Designing an antibody Fv against small, acid-soluble spore protein I

Target, small, acid-soluble spore protein I from Bacilli: MDLDIRRAILANIKDNNEEQLQATITDSIDGREVLLPGLGVLFELIWKNASDQDKQEMVDTLAKGVQTQG

Starting Fv: VH: EVQLVESGPGLVQPSQSLSITCTVSGFPRVSHRSHWVRQSPGKGLEWLGVIEPFGIPEYNAAFISRLSITKDNSKSQVFFKMNSLQPNDTAVYYCDRRVNGEQYQDYWGQGTLVTVSA VL: DVLMTQSPLSLPVSLGDQASISCRSSQTLLNYYGNNKLEWYLQKPGQSPKLLIYKASNRYYGVPDRFSGSGSGTDFTLKISRVEAEDLGVYYCFQDLSAPDTFGGGTKLEIK

Folding the sequences together gives this model.
């Protein structure tokens, strides 16, 4: 089940360029729970391809976001 | 200029399937969320389902057994299929492209009338 | 399913009047992020619905400022400060917090 969902999401975005990927992220924010697996797959891809510096910047941003959401 | 055009059969015989294609033009190829809504005399607006940006559909439970929504991102097309039509499925069918983000956008097609003969 | 109840069903007005349309949902429309997933649409005869208000109170692009939305949770109001002829038609509230998405039954704004 998890493999099928991951495969479907990866297939849907496979040929997206940067502009399309950004729009997919933006369009999925503040949405219903069905969108969360897709956002999760995208974050995993970003993390796996990020430098150590990029990872630190992402964590710093996340920590700020957690604080402002309370 | 963003335009949505529904392309459907017009007249359908009872028990047959309905297929409608929604083609989006003038839109940046950046959003793929499309809702389907129908409107009939006396029943008003009914939401049928949506296909979300990641290609996962959600359906109204009342229609889920006979409804399929799919898309082709490369052609900017969304496909609506509903099986086993009856006369009370006669309605104007709309596709509605909705873009969430910093600037919210909402585009509807003109609708296509589908008549199911008695 | 979330039931959306509009009142009144018909609202006769004179041009220039203020109009107020109520919508109540059977459950809260406030999501985890604090946004009310409530929209208002206007449908004029022979046309598709047009978005007026999203997230309960945000005016959609190009919508005149005589339109305003308010409310939170389960009770929502659309107000038109000075009705013009182009405002006549059927108004619908709509929720997309929980599938199936649902519309209210409509409020027909018409001339007395």
């Amino acid at each position: 089940m998890d493999l099928d969902i991951r495969r479907a999401i990866l297939a849907n975005i496979k040929d997206n360029n940067e502009e399309q990927l950004q729009a997919t992220i933006t369009d999925s924010i503040d949405g219903r729970e069905v969108l969360l697996p897709g956002l999760g797959v995208l974050f995993e891809l970003i993390w796996k391809n990020a430098s150590d510096q990029d990872k630190q910047e992402m964590v710093d941003t996340l920590a700020k976001g957690v604080q402002t959401q309370g | 200029e963003v335009q949505l055009v529904e392309s459907g059969p017009g007249l359908v015989q009872p028990s047959q399937s309905l297929s409608i294609t929604c083609t989006v033009s003038g839109f940046p190829r950046v959003s793929h969320r499309s809702h389907w809504v129908r409107q009939s005399p006396g029943k008003g607006l009914e939401w049928l389902g949506v296909i979300e940006p990641f290609g996962i559909p959600e359906y109204n439970a009342a229609f889920i057994s006979r409804l399929s929504i799919t898309k082709d991102n490369s052609k900017s097309q969304v496909f609506f299929k509903m099986n086993s039509l009856q006369p009370n499925d006669t309605a104007v069918y709309y596709c509605d492209r909705r873009v969430n983000g910093e600037q919210y956008q909402d585009y509807w097609g003109q609708g296509t009338l589908v008549t199911v003969s008695a | 399913d979330v039931l959306m109840t509009q009142s009144p069903l018909s609202l006769p007005v004179s041009l220039g009047d203020q109009a107020s349309i109520s919508c109540r949902s059977s459950q809260t429309l406030l999501n985890y992020y604090g946004n009310n997933k409530l929209e208002w649409y206007l449908q004029k005869p022979g046309q598709s619905p047009k978005l007026l208000i999203y997230k309960a109170s945000n005016r959609y692009y190009g919508v005149p400022d005589r339109f305003s939305g308010s409310g939170s949770g389960t009770d929502f109001t659309l107000k038109i400060s000075r009705v013009e002829a182009e405002d006549l038609g059927v108004y619908y509230c709509f929720q997309d917090l929980s599938a199936p998405d649902t519309f209210g039954g409509g409020t027909k704004l018409e001339i007395k």

Binder residues are marked HC (heavy chain) or LC (light chain), and unmarked residues belong to the target. Numbering is sequential along each chain rather than by an antibody scheme.

The site was largely helical. It combined a nonpolar patch (Ile9, Val34, Leu35, Gly38, Leu39 and Leu42), polar neighbours (Asn12, Gln20, Thr24 and Asp27), and a loop bearing Asp30 and Arg32. In the starting Fv, CDR-H2 covered the patch, CDR-H1 and CDR-H3 met Asp27, and the light chain faced the loop.

All structures and binding outcomes here came from computation, not measurement. Each design was compared with its parent, the best design up to that point.

1. The first design put phenylalanine in place of HC Glu52, a CDR-H2 residue lying against Val34 and Leu35. Predicted binding was stronger, and this design became the parent. The ring touched the same residues, while HC Ser31 gained a hydrogen bond to Thr24. These aliphatic side chains probably suited an aromatic neighbour better than a carboxylate, which is costly to remove from water.

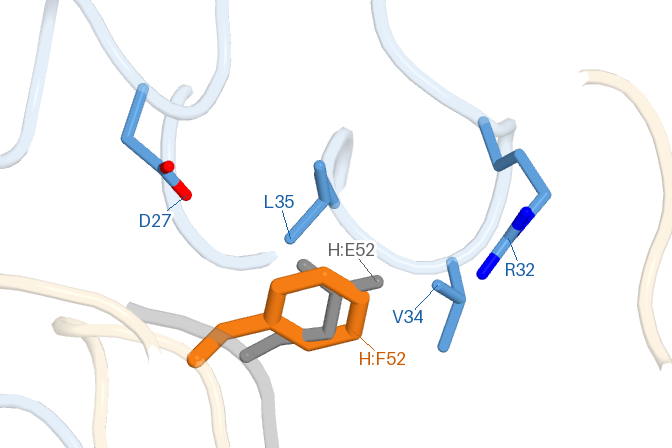
Phenylalanine (orange) in place of HC Glu52 (gray), with target Asp27, Arg32, Val34 and Leu35 in blue. Throughout, dashed lines are the polar contacts of just the one model drawn; some don't hold up in repeat predictions, and the text doesn't count them.

2. Glutamate was tried in place of LC Asp96, in CDR-L3, whose backbone hydrogen-bonded to Arg32. The change was predicted to be neutral and was not kept. The glutamate only grazed Arg32, and LC Lys37 gained a hydrogen bond to the Asp30 backbone. Either the lost bond mattered little or the new one compensated.

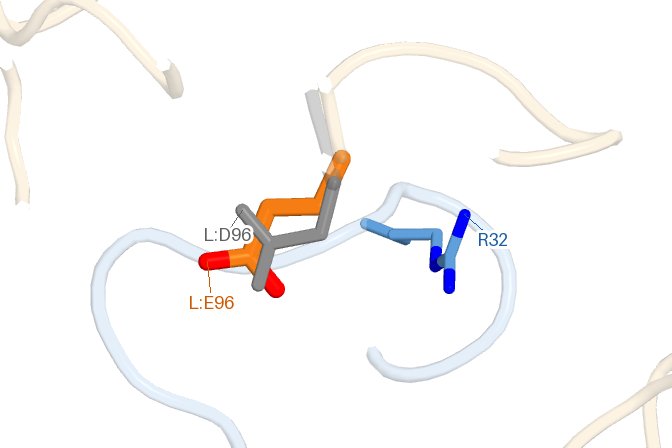
Glutamate in place of LC Asp96, beside target Arg32.

3. This design had asparagine in place of HC Pro53, which rested on Thr24 and Asp27 and made a backbone hydrogen bond to Asn12. It was superior by the score and became the parent. Asparagine kept those contacts and added a backbone hydrogen bond to Asp27. HC Arg33 gained a salt bridge to Asp30, although LC Asn31 and LC Asn35 lost bonds to that side chain. Unlike proline, asparagine has a backbone NH and some flexibility, which may have helped CDR-H2 settle.

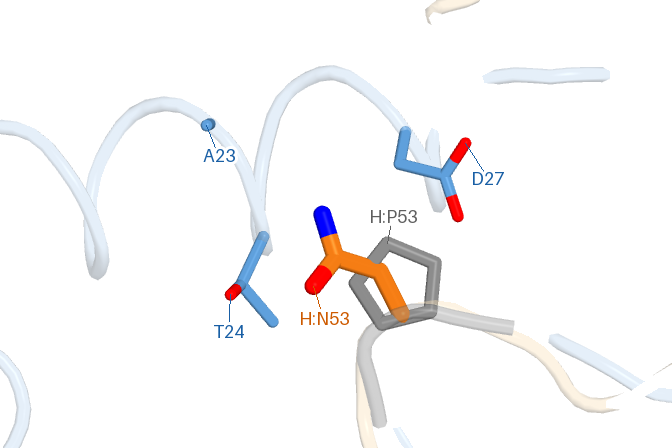
Asparagine in place of HC Pro53, with target Ala23, Thr24 and Asp27.

4. Phenylalanine went in place of LC Lys37, a CDR-L1 residue that formed a salt bridge with Asp30. Predicted binding was weaker, so the parent stayed. The ring made only slight contact with Asp30 and Gly31, and neighbouring hydrogen bonds to the Asp30 backbone and Gln69 disappeared. Besides removing a favorable charge, the bulky ring may have disturbed CDR-L1.

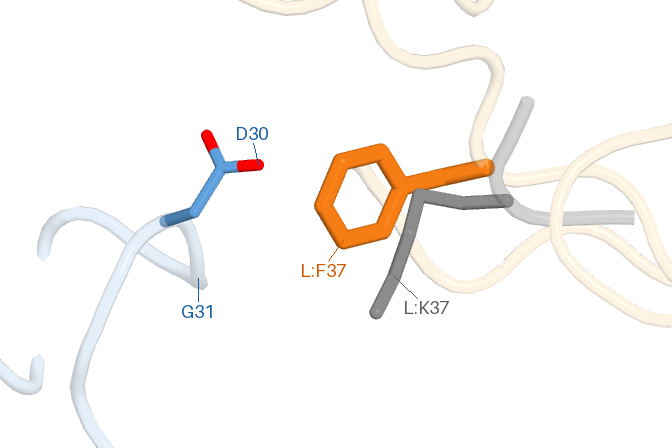
Phenylalanine in place of LC Lys37, near target Asp30 and Gly31.

5. Two changes came together: asparagine in place of HC Ile56, which touched Ile9, and leucine in place of LC Asp96, whose backbone bonded to Arg32. The design was expected to be a much weaker binder and was dropped. Both new residues scarcely reached the target, and HC Arg33 lost its links to Asp30 and the Asp27 backbone. Losing the nonpolar contact with Ile9 was a plausible cause, but neither change was tested alone.

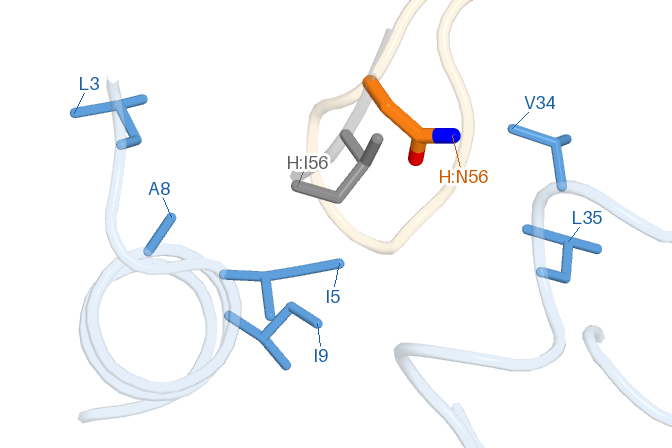
Asparagine in place of HC Ile56, with target residues including Ile9, Val34 and Leu35.

6. Glutamine was put in place of HC Phe52, whose ring now lay against Arg32, Val34 and Leu35. This was predicted to impair binding, and phenylalanine stayed. Glutamine kept only the Leu35 contact, and HC Arg33 again lost bonds. The benefit of phenylalanine therefore seemed to involve its nonpolar surface, beyond simply removing the original charge.

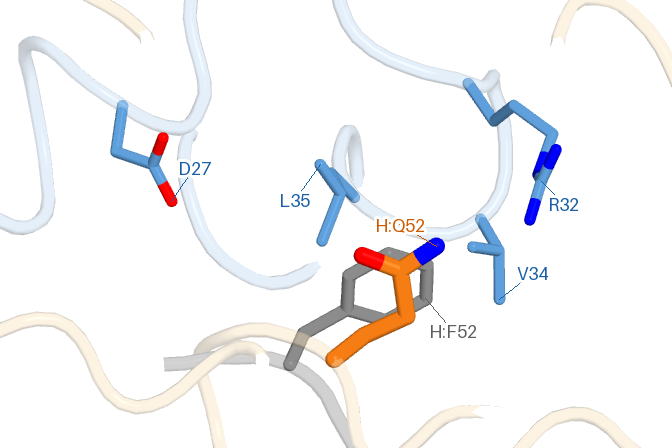
Glutamine in place of HC Phe52, among target Asp27, Arg32, Val34 and Leu35.

7. Next came asparagine in place of LC Asp96, the backbone partner of Arg32. Predicted binding was about the same, and the parent was retained. Contact with Arg32 became marginal, with no shifts elsewhere. Together with design 2, this suggested that neither the charge nor the backbone bond here contributed much.

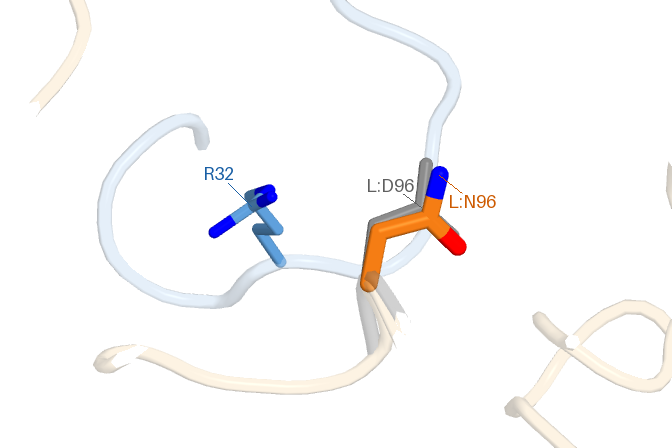
Asparagine in place of LC Asp96, beside target Arg32.

8. This design combined valine in place of HC Phe54 with asparagine in place of LC Lys37. The phenylalanine had contacted Ile9, Ser28, Leu35 and Gly38, and the lysine had paired with Asp30. Together the changes were predicted to be neutral, and neither was kept. Valine touched Ile9 and Thr24 and preserved a backbone bond to Asn12, while asparagine made no lasting contact. The contacts did not explain why the losses cost so little, and one change may have offset the other.

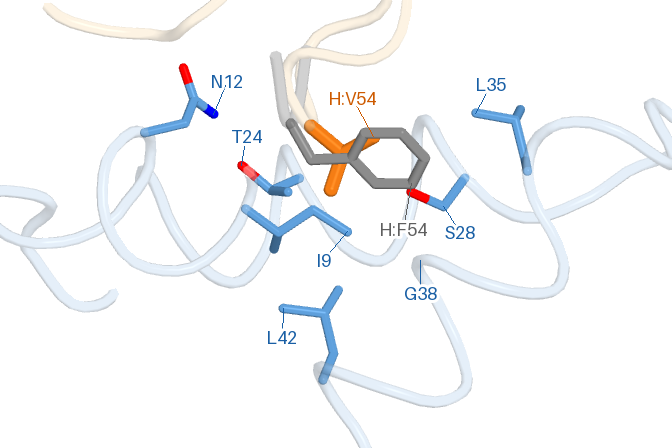
Valine in place of HC Phe54, with target residues including Ile9, Asn12, Thr24 and Leu35.

9. Valine was tried in place of HC Phe52, which covered Arg32, Val34 and Leu35. The design was inferior by the score and was set aside. Valine still reached Val34 and Leu35 but not Arg32, and HC Arg33 lost its salt bridge to Asp30. Nonpolar character alone was apparently insufficient, and the breadth of the ring probably mattered too.

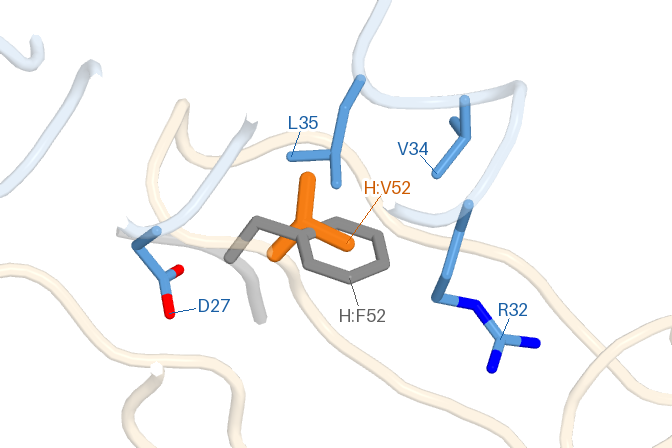
Valine in place of HC Phe52, among target Asp27, Arg32, Val34 and Leu35.

10. Phenylalanine went in place of LC Tyr33, a CDR-L1 residue lying along Ile29, Asp30 and Gly31. Predicted binding was essentially unchanged, so tyrosine stayed. The new ring made the same contacts, suggesting that the hydroxyl added little.

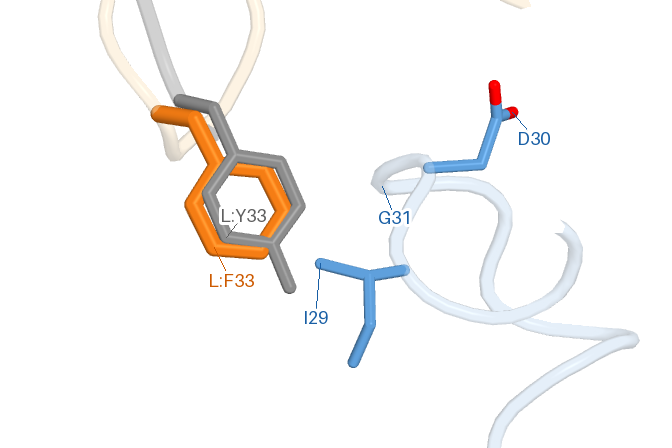
Phenylalanine in place of LC Tyr33, along target Ile29, Asp30 and Gly31.

11. Lysine was put in place of HC Glu58, in CDR-H2, which formed a salt bridge with Arg32 and touched Val34. The change was predicted to be strongly deleterious and was discarded. Lysine kept the Val34 contact but lost the bridge, and a new one from LC Asp96 to Arg32 did not rescue the design. The likely cause was a positive charge sitting where the arginine had met a negative one.

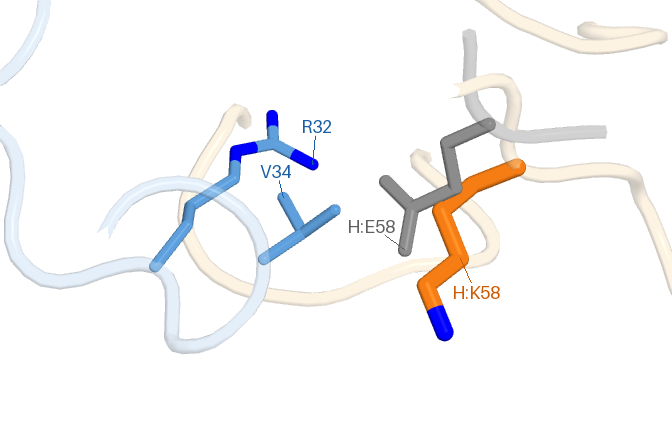
Lysine in place of HC Glu58, with target Arg32 and Val34.

12. This design had aspartate in place of HC Asn53, which touched Thr24 and Asp27 and bonded through its backbone to Asn12 and Asp27. It was level with the parent by the score and was not adopted. Aspartate kept these contacts and added a hydrogen bond to Thr24, while HC Arg29 lost its bond to Gln20. This fitted the idea that the gain in design 3 came mainly through the backbone.

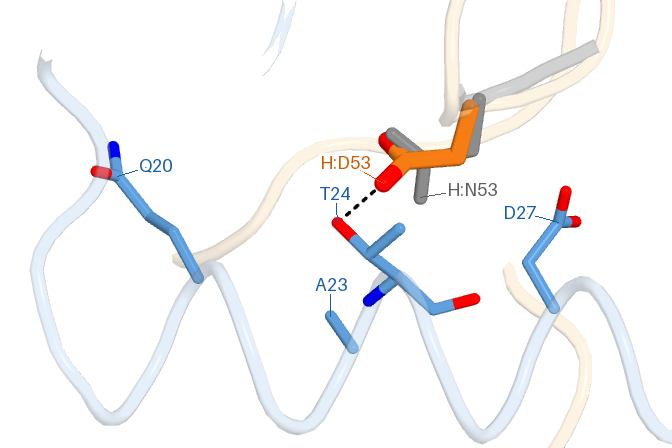
Aspartate in place of HC Asn53, with target Gln20, Ala23, Thr24 and Asp27.

13. Tyrosine was tried in place of LC Lys37, the salt-bridge partner of Asp30. The design was expected to be a weaker binder, and lysine stayed. Tyrosine hydrogen-bonded to the Asp30 backbone, but LC Asn31 lost its own bond there and HC Arg33 no longer bridged to Asp30. Both aromatics had fared poorly here, whereas the smaller asparagine was tolerated in a paired change, so bulk may have mattered as much as charge.

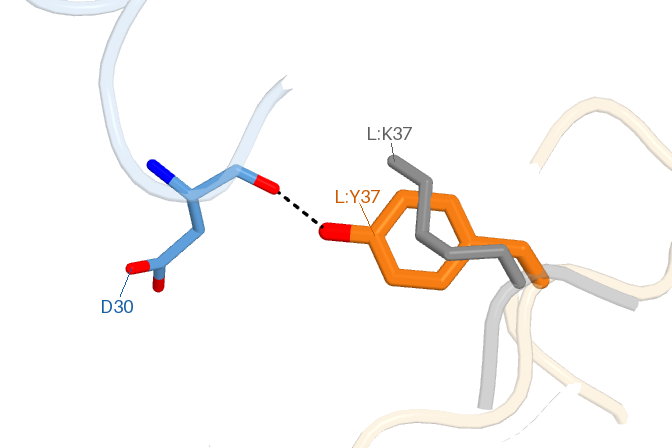
Tyrosine in place of LC Lys37, beside target Asp30.

14. Glutamate went in place of HC Arg33, in CDR-H1. The arginine had formed salt bridges with Asp27 and Asp30 and a hydrogen bond to the Asp27 backbone, despite lying near the like-charged Arg32. Predicted binding was far weaker, and the parent stood. Glutamate found no stable contact with the target, probably because it was too short and was repelled by the aspartates.

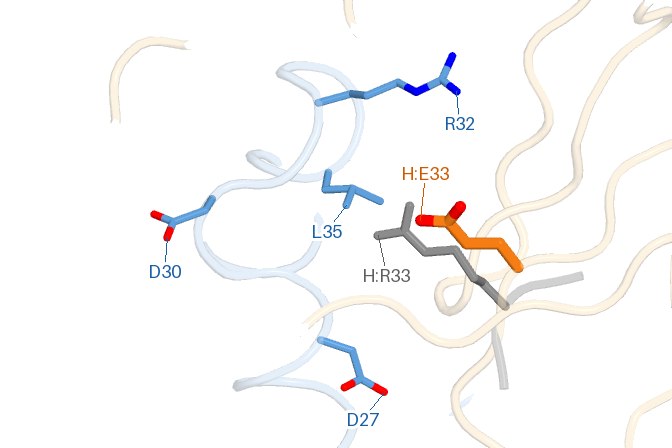
Glutamate in place of HC Arg33, with target Asp27, Asp30, Arg32 and Leu35.

15. Valine in place of HC Arg33, the partner of Asp27 and Asp30, came with tyrosine in place of HC Gly55, which only brushed Asn12. The pair was predicted to impair binding severely and was dropped. Valine had no persistent contact, and although tyrosine leaned on Asn12, HC Phe54 lost its bond there and HC Ile56 left Ile9. Design 14 made loss of the arginine a likely contributor, but the two effects could not be separated.

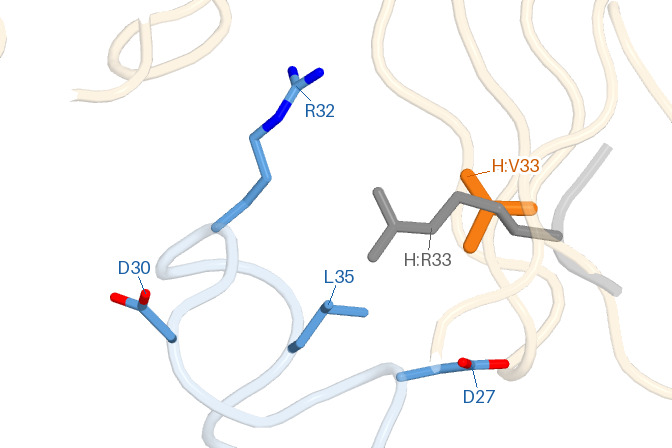
Valine in place of HC Arg33, with target Asp27, Asp30, Arg32 and Leu35.

16. Threonine in place of HC Glu102, a CDR-H3 residue without stable contacts, came with serine in place of LC Asn31, which bonded to the Asp30 backbone. The combination was predicted to be beneficial, and both changes entered the parent. Threonine just grazed Thr26. Serine and LC Asn35 hydrogen-bonded to Asp30 and LC Lys37 to its backbone, while HC Arg33 gave up its bridge to Asp30 and no longer crowded Arg32. Better bonding around Asp30 or less negative charge near an acidic surface could have helped, but neither change could be credited alone.

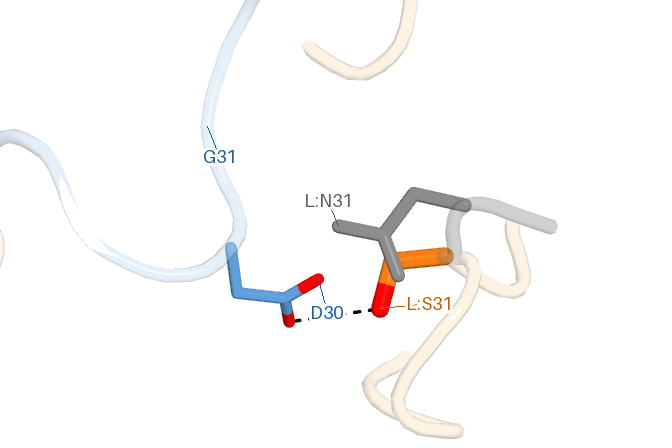
Serine in place of LC Asn31, near target Asp30 and Gly31.

17. Proline was put in place of HC Gly55, the CDR-H2 residue at the edge of Asn12. The change was predicted to be deleterious, so glycine stayed. Proline pressed against Asn12, and the backbone hydrogen bond to that residue shifted from HC Phe54 to HC Asn53. These contacts did not clearly explain the loss, though the loop may have needed a backbone shape that proline resists.

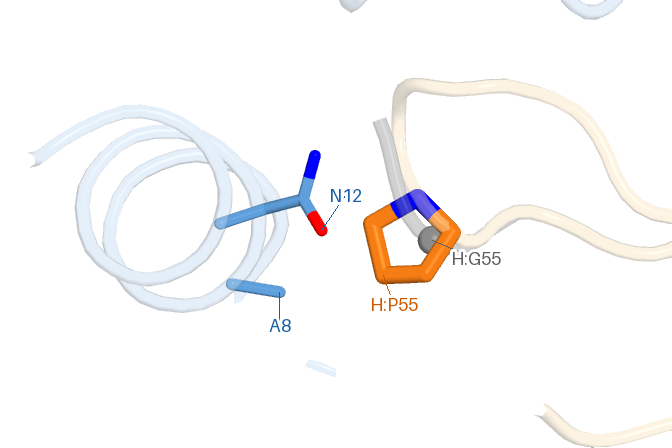
Proline in place of HC Gly55, near target Ala8 and Asn12.

18. Leucine was tried in place of HC Phe54, which sat among Ile9, Thr24, Leu35, Gly38 and Leu42. Predicted binding held about steady, and the parent was retained. Leucine reproduced those contacts and the backbone bond to Asn12. This patch seemed to accept a nonpolar side chain whether or not it was aromatic.

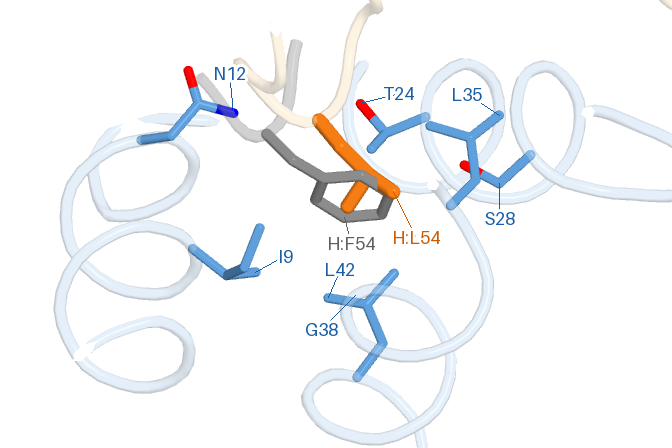
Leucine in place of HC Phe54, with target residues including Ile9, Thr24, Leu35, Gly38 and Leu42.

Design 16 was the best overall, with far stronger predicted binding than the starting Fv and a confidently modelled interface. It had accumulated HC Phe52, HC Asn53, HC Thr102 and LC Ser31.

Final Fv: VH: EVQLVESGPGLVQPSQSLSITCTVSGFPRVSHRSHWVRQSPGKGLEWLGVIFNFGIPEYNAAFISRLSITKDNSKSQVFFKMNSLQPNDTAVYYCDRRVNGTQYQDYWGQGTLVTVSA VL: DVLMTQSPLSLPVSLGDQASISCRSSQTLLSYYGNNKLEWYLQKPGQSPKLLIYKASNRYYGVPDRFSGSGSGTDFTLKISRVEAEDLGVYYCFQDLSAPDTFGGGTKLEIK

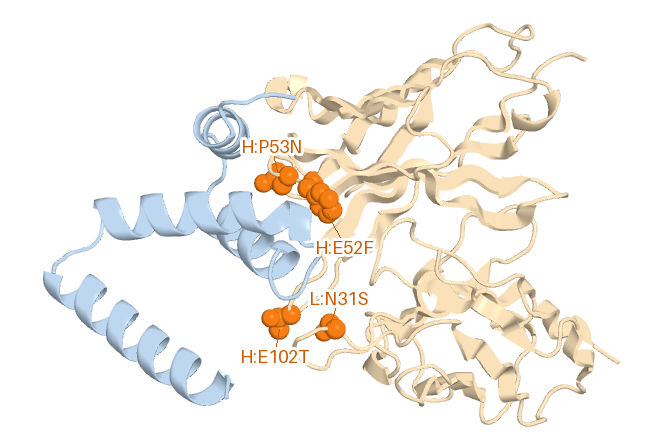
The final complex, with the target pale blue, the binder pale orange and side chains that differ from the start as orange spheres.

The predictions favored a binder that matched the target's charges, with arginine at HC 33 facing Asp27 and an acidic residue at HC 58 facing Arg32. Over the nonpolar patch, they favored a broad aromatic ring at HC 52 against Val34 and Leu35, and asparagine or aspartate rather than proline at HC 53. Phenylalanine and leucine served about equally at HC 54. Glycine at HC 55 and isoleucine at HC 56 appeared worth keeping, although the evidence for the latter came only from a paired change.

Around Asp30, the favored arrangement was polar: LC Ser31, LC Asn35 and LC Lys37, with the serine supported only in combination with HC Thr102. LC 33 and LC 96 tolerated conservative changes. HC Asn73 at Asn12, HC Asn100 at Asp27 and LC Asp101 at Arg32 featured in both the starting and final interfaces but were never varied.

The predictions argued most strongly against reversing the charge at HC 33 or HC 58. They also disfavored a small or polar residue at HC 52, proline at HC 55, and an aromatic ring at LC 37.